The target is a bacterial DUF4440 domain-containing protein.

Target sequence: MQQTDLAPDRTQDIQTLEDLNRHYVRSAEQSDAAWYQEHLAEDFLSSHRDGSIVDRAGFLQRISGPYPGTNLQAVDVQIRLVGELALIHAGFRYKSLDGKWGSGRYTDIYARRQQRWLCVSAHFNRF

Starting minibinder sequence: QRLSAKEIYRRMKRLAKKIKNGGNDDDYEELEDLYEEFLDYPPKYNSEEIREVKRLLREVKRKRQ

All structures here are computed, and every verdict on whether binding rises, falls or holds is a prediction rather than a measurement.

## Design 1

What does E29R/K54Y/R64E do to the starting binder?

Result: Predicted binding is greatly improved, and this becomes the baseline. A binder that could not be placed reliably now settles on the target. Its Y54 lies against target G65 and P66 and hydrogen-bonds to the Q61 backbone. Binder R29 forms a salt bridge with target D98, though near the like-charged K100, while binder E64 only grazes target L97.

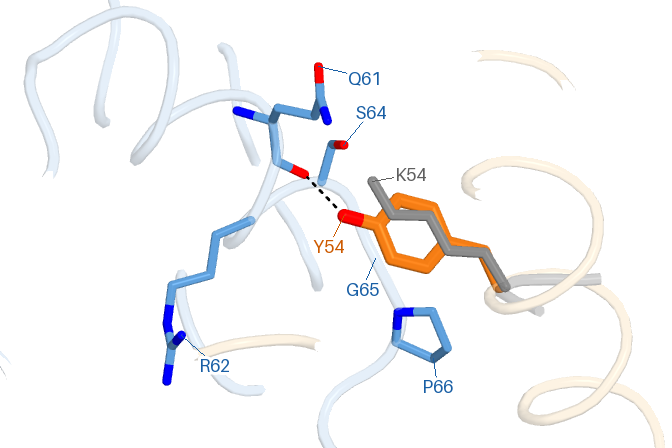
K54Y beside target Q61, G65 and P66, with the old side chain gray, the new one orange and target residues blue. Throughout, dashed lines are the polar contacts of just the one model drawn; the discussion ignores those that don't recur across predictions.

## Design 2

How does Y54N/L57V, two smaller side chains on helix 3, compare?

Result: It is inferior by the score. Both positions still touch target P66, but N54 gives up the Q61 hydrogen bond and G65 contact, and V57 no longer reaches P68. Less coverage of this target loop may explain the drop.

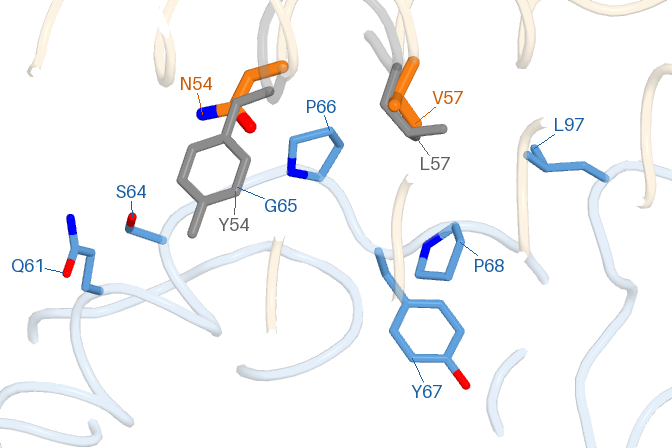
Y54N/L57V near target Q61, G65, P66 and P68.

## Design 3

What follows from E32K/E36R/I50Q, which reverses two charges on helix 2?

Result: Predicted binding is sharply reduced, with no dependable placement. In the baseline, binder E32 hydrogen-bonds to target S96 and the L97 backbone, E36 pairs with target R126, and I50 rests on target Q61. An arginine facing R126 plausibly turns attraction into repulsion.

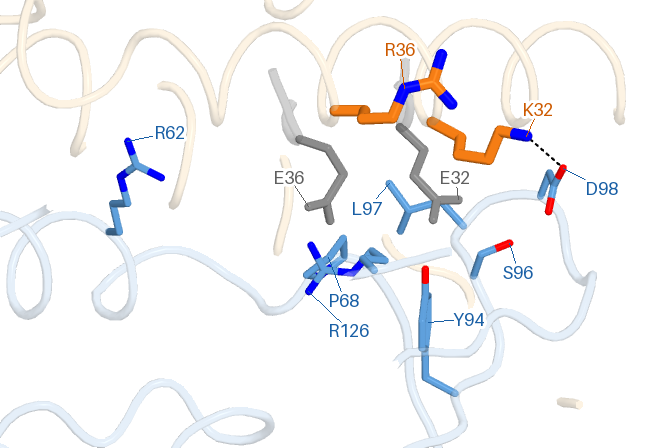
E32K/E36R with target S96, L97 and R126.

## Design 4

Does E32H/L39Q shift the prediction?

Result: Predicted binding is essentially unchanged, and the baseline stays. Binder H32 loses the hydrogen bond to target S96 but spreads across P68, Y94, S96 and L97. Binder Q39 adds a hydrogen bond to the target R62 backbone. These extra contacts bring no clear advantage.

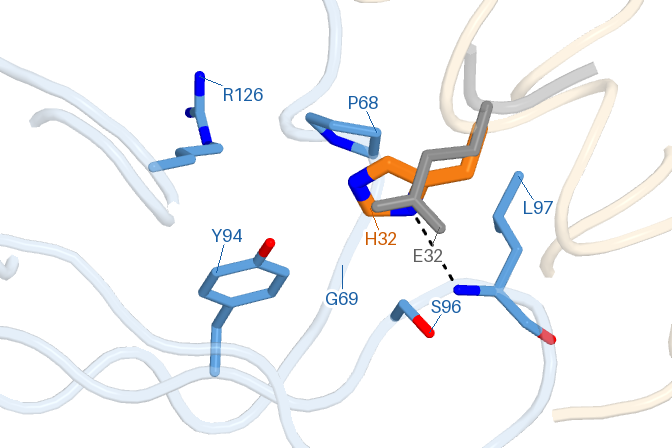
E32H among target P68, Y94, S96 and L97.

## Design 5

How does the binder respond to Y35F/E36D/Y54H?

Result: The combination is computed to be highly unfavorable, leaving the complex uncertain. Phenylalanine lacks the hydroxyl with which binder Y35 probably bonds to the target P66 backbone. Aspartate shortens the reach toward target R126, and histidine offers a smaller ring to G65 and P66. Any of these could contribute.

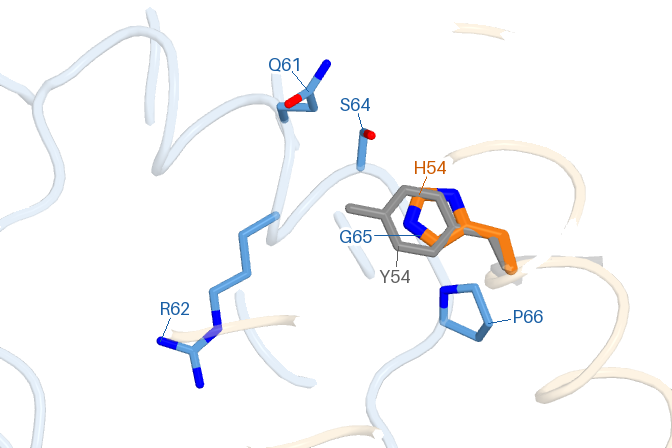
Y54H beside target Q61, G65 and P66.

## Design 6

What about Y28F/E32H/P42I, all on helix 2?

Result: This design is superior by the score and becomes the baseline. Binder I42 meets target Q61 and R62, where proline made no lasting contact. F28 keeps the tyrosine's contacts with target L97 and D98, H32 spreads as before, and binder D33 gains a salt bridge to target R126. Since E32H also appeared in a neutral design, the other mutations probably matter.

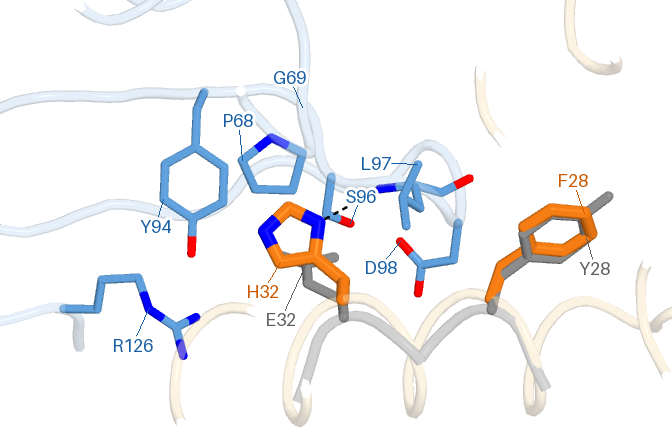
E32H/Y28F near target P68, Y94, L97 and D98.

## Design 7

Where does E36A/P43I/L57V lead?

Result: Predicted binding is much reduced, and the binder has no credible position. Alanine removes most of the side chain that lay against target R126. Before mutation, binder P43 only brushed target V54 and L57 touched target P66. Lost contact and altered helix shape are both possible causes.

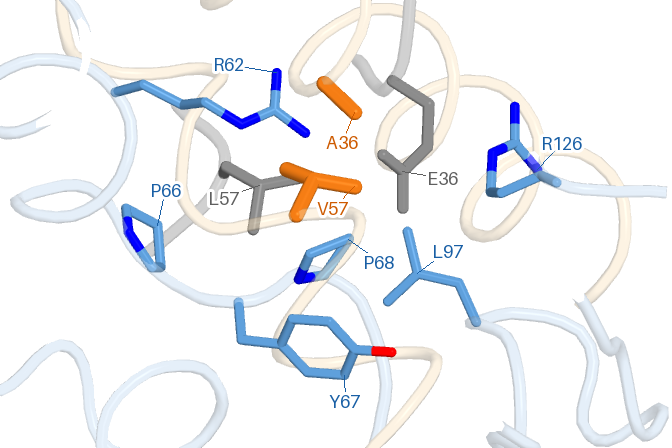
E36A/L57V laid onto the baseline pose, near target P66 and R126.

## Design 8

What is the effect of the conservative pair E36D/I42M?

Result: It is computed to be unfavorable. Binder D36 forms a salt bridge with target R126, and M42 retains the contacts with target Q61 and R62. However, binder L31 and H32 both let go of target L97, which may outweigh the added charge pair.

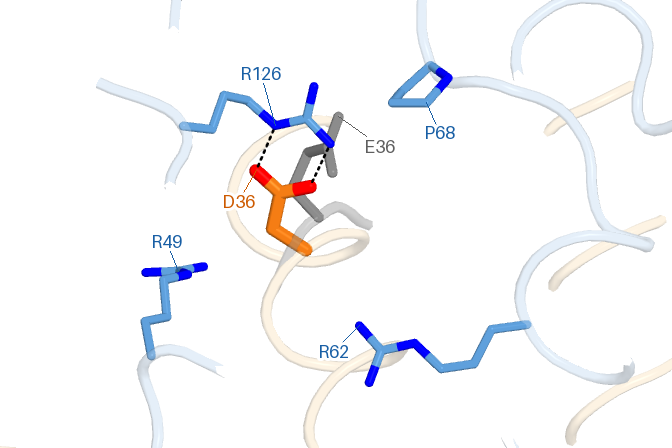
E36D near target R49 and R126.

## Design 9

How does E36I/Y41W/L57V fare?

Result: Predicted binding holds about level, so the baseline remains. Binder I36 touches target P68 as well as R126, while W41 and V57 keep their contacts with target D50 and P66, respectively. Binder D33 loses its salt bridge. Position 36 apparently can manage without charge, perhaps because isoleucine supplies enough packing.

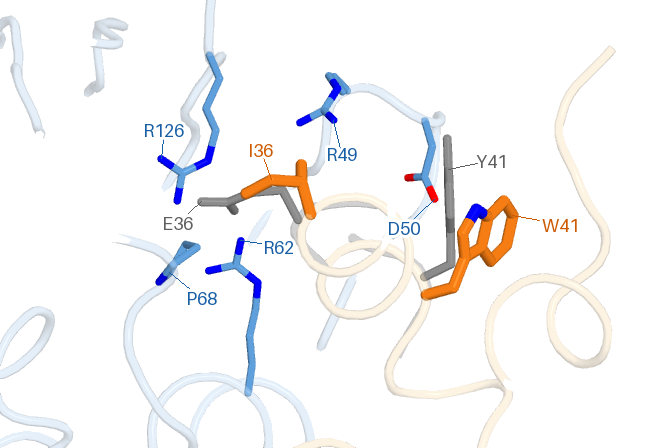
E36I/Y41W with target D50, P68 and R126.

## Design 10

What happens with H32V/I50D/K61F?

Result: Predicted binding is roughly unchanged, and the mutations are not kept. The binder shifts, with V32 against target L97 and D98 and binder D50 hydrogen-bonding to target Q61. Binder F61 trades hydrogen bonds to the target Y67 and G69 backbone for packing on P66 and L97. Gains and losses seem to cancel.

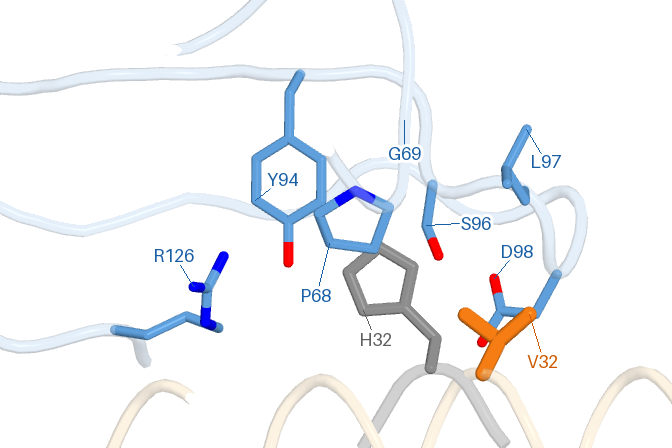
H32V near target Y94, L97 and D98.

## Design 11

How does I19V/L39Q/D40N/Y41H measure up?

Result: It is computed to be favorable and becomes the baseline. Binder N40 exchanges a salt bridge with target R62 for contacts with H48, D50 and V54, including a hydrogen bond to D50. A neutral amide plausibly suits that acidic neighbor better than aspartate does. Binder Q39 hydrogen-bonds to the target R62 backbone, H41 only skims the target, and V19 lies outside the interface. No mutation can be credited alone.

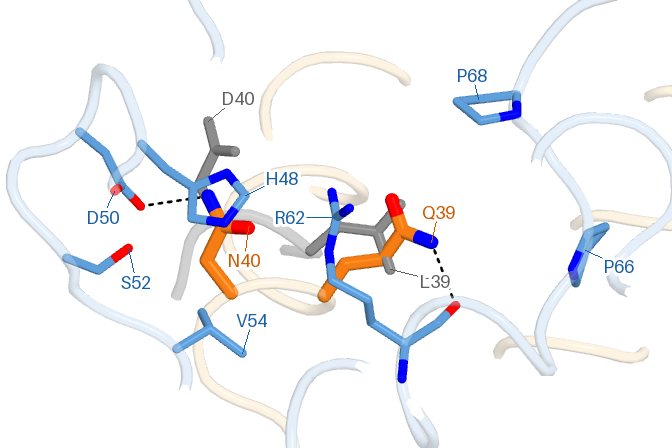
D40N/L39Q with target H48, D50, V54 and R62.

## Design 12

Does E37Y/E64L, replacing two glutamates, make a difference?

Result: Predicted binding is improved, making this the baseline. Binder Y37 and L64 make only glancing contact with target D50 and L97, respectively, which explains little. The gains appear elsewhere: binder N40 bonds through its backbone to target S52, I42 reaches target G58, and Y54 bonds to the target R62 backbone.

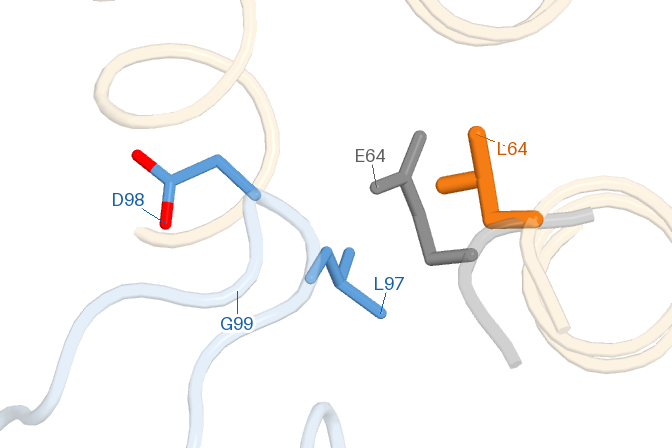
E64L beside target L97 and D98.

## Design 13

What comes of P43L/L56K/L57M?

Result: The design is inferior by the score. Binder L43 touches target G58 in place of V54, M57 keeps target P66 but loses P68, and position 56 stays clear of the target. Binder Y35 and Q39 lose their hydrogen bonds to the target P66 and R62 backbone, respectively. Q39 bonds to P66 instead, apparently without compensating.

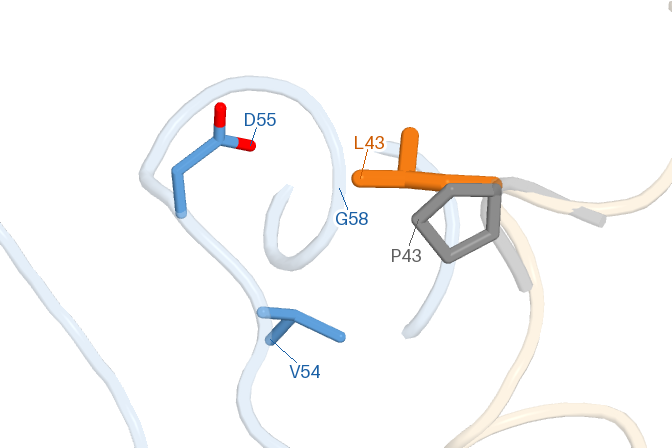
P43L near target V54 and G58.

## Design 14

Does M12A/N46S, in helix 1 and a binder loop, matter?

Result: Predicted binding is severely reduced, and no reliable complex emerges. Neither original residue touches the target consistently, so contacts cannot explain this. The binder's own fold may depend on one or both.

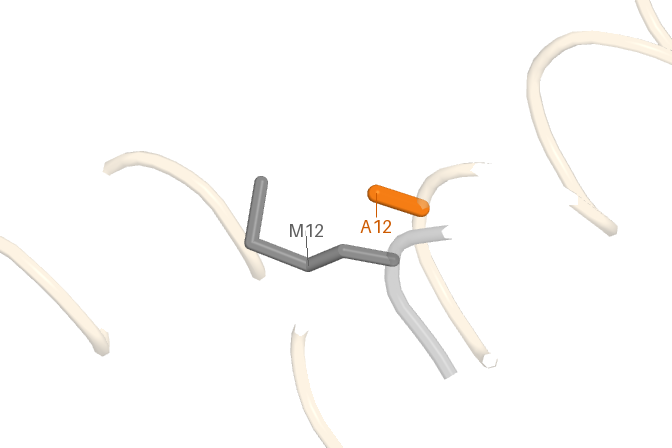
M12A laid onto the baseline pose, with no target residue close enough to draw.

## Design 15

How is L31S/E36D/P43Y judged?

Result: It is far inferior by the score. Binder S31 loses the contact with target L97, and D36 pairs only with target R126, where glutamate also reached R49. Binder D33 loses its bridges to both arginines. Y43 gains hydrogen bonds to target D55 and G58, but these seem a poor exchange.

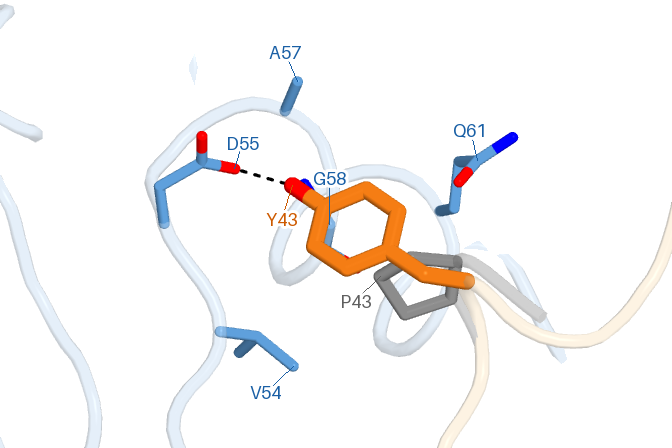
P43Y near target V54, D55 and G58.

## Design 16

What does F28W/I42Y/K61L bring?

Result: The set is computed to be strongly unfavorable. Binder W28 keeps its contacts with target L97 and D98, but Y42 leaves target G58 and Q61. Binder L61 touches target P68 and L97 yet cannot replace lysine's hydrogen bonds. Because design 10 tolerated losing that lysine, the bulky tyrosine at 42 may share the blame.

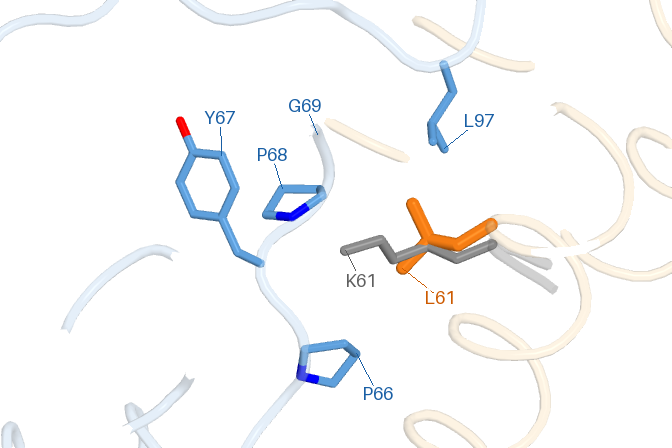
K61L with target Y67, P68, G69 and L97.

## Design 17

How does I42L/Y54F/L57R perform?

Result: Predicted binding is greatly reduced. Binder F54 still covers target G65 and P66, but without a hydroxyl it loses the bonds to the Q61 and R62 backbone. Binder R57 scarcely meets the prolines that leucine packed against, and L42 trades target G58 for R62. A weaker hold on the target's proline-rich loop is a likely cause.

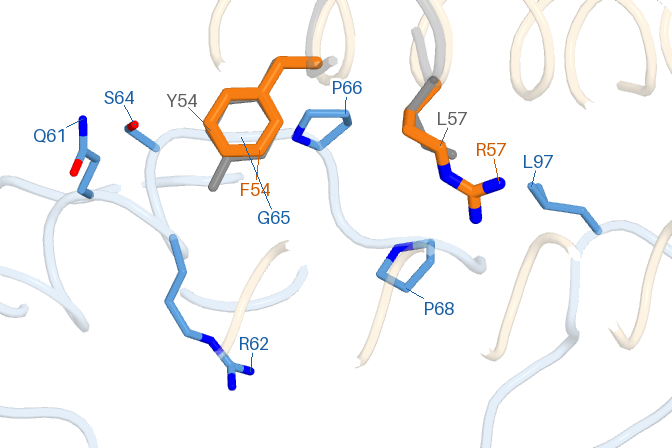
Y54F/L57R near target Q61, R62, P66 and P68.

## Design 18

What is the outcome of M12A/R51E?

Result: This design is inferior by the score. Neither position contacts the target steadily before or after, although binder N40 loses its bond to target S52. Both designs containing M12A decline, hinting at a structural role for methionine without isolating it.

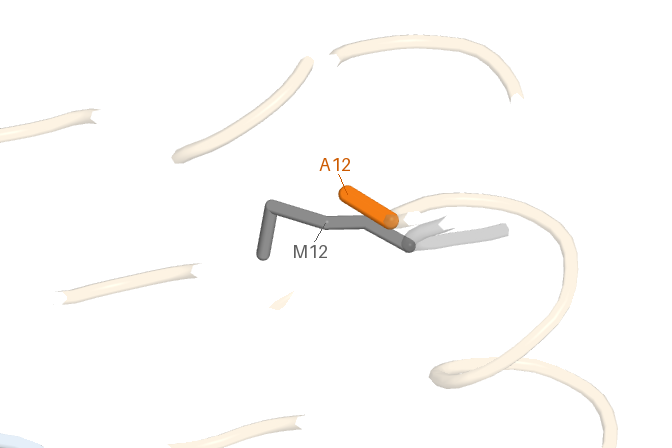
M12A, with no target residue close enough to draw.

## What the predictions favor

Design 12 is the best overall and far superior to the start by the score. It carries the mutations of designs 1, 6, 11 and 12.

Final sequence: QRLSAKEIYRRMKRLAKKVKNGGNDDDFRELHDLYEYFQNHIPKYNSEEIREVYRLLREVKRKLQ

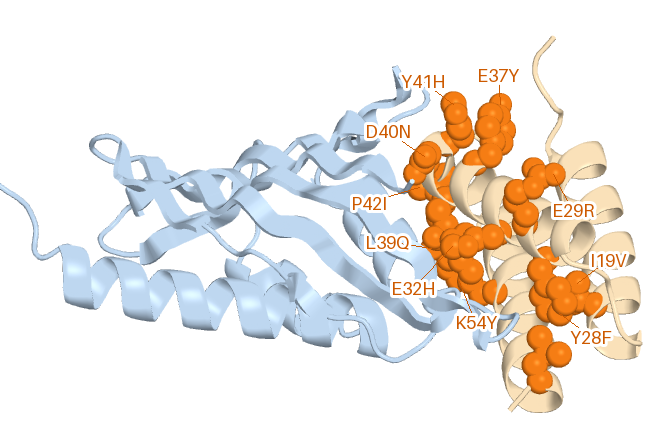
The final complex, with the target pale blue, the binder pale orange and side chains that differ from the start as orange spheres.

The predictions favor a binder whose helices 2 and 3 cover the target's P66 and P68 while hydrogen-bonding to the nearby backbone. Tyrosines at binder positions 35 and 54 do both jobs, supported by leucine at 57, glutamine at 39 and lysine at 61. Binder F28 and L31 provide nonpolar cover for target L97, and H32 lies against target P68, Y94 and R126.

Acidic binder residues at 33 and 36 match target R49 and R126, although isoleucine at 36 was tolerated in one background. Further along, the favored arrangement is asparagine at 40 near target H48 and S52, isoleucine at 42 against G58 and Q61, and proline at 43 on V54.

The predictions argue against replacing binder Y54, I42 or P43, making position 36 short or positive, and trimming M12 despite its distance from the target. Every mutation was tested in combination, so these are recurring patterns rather than isolated effects.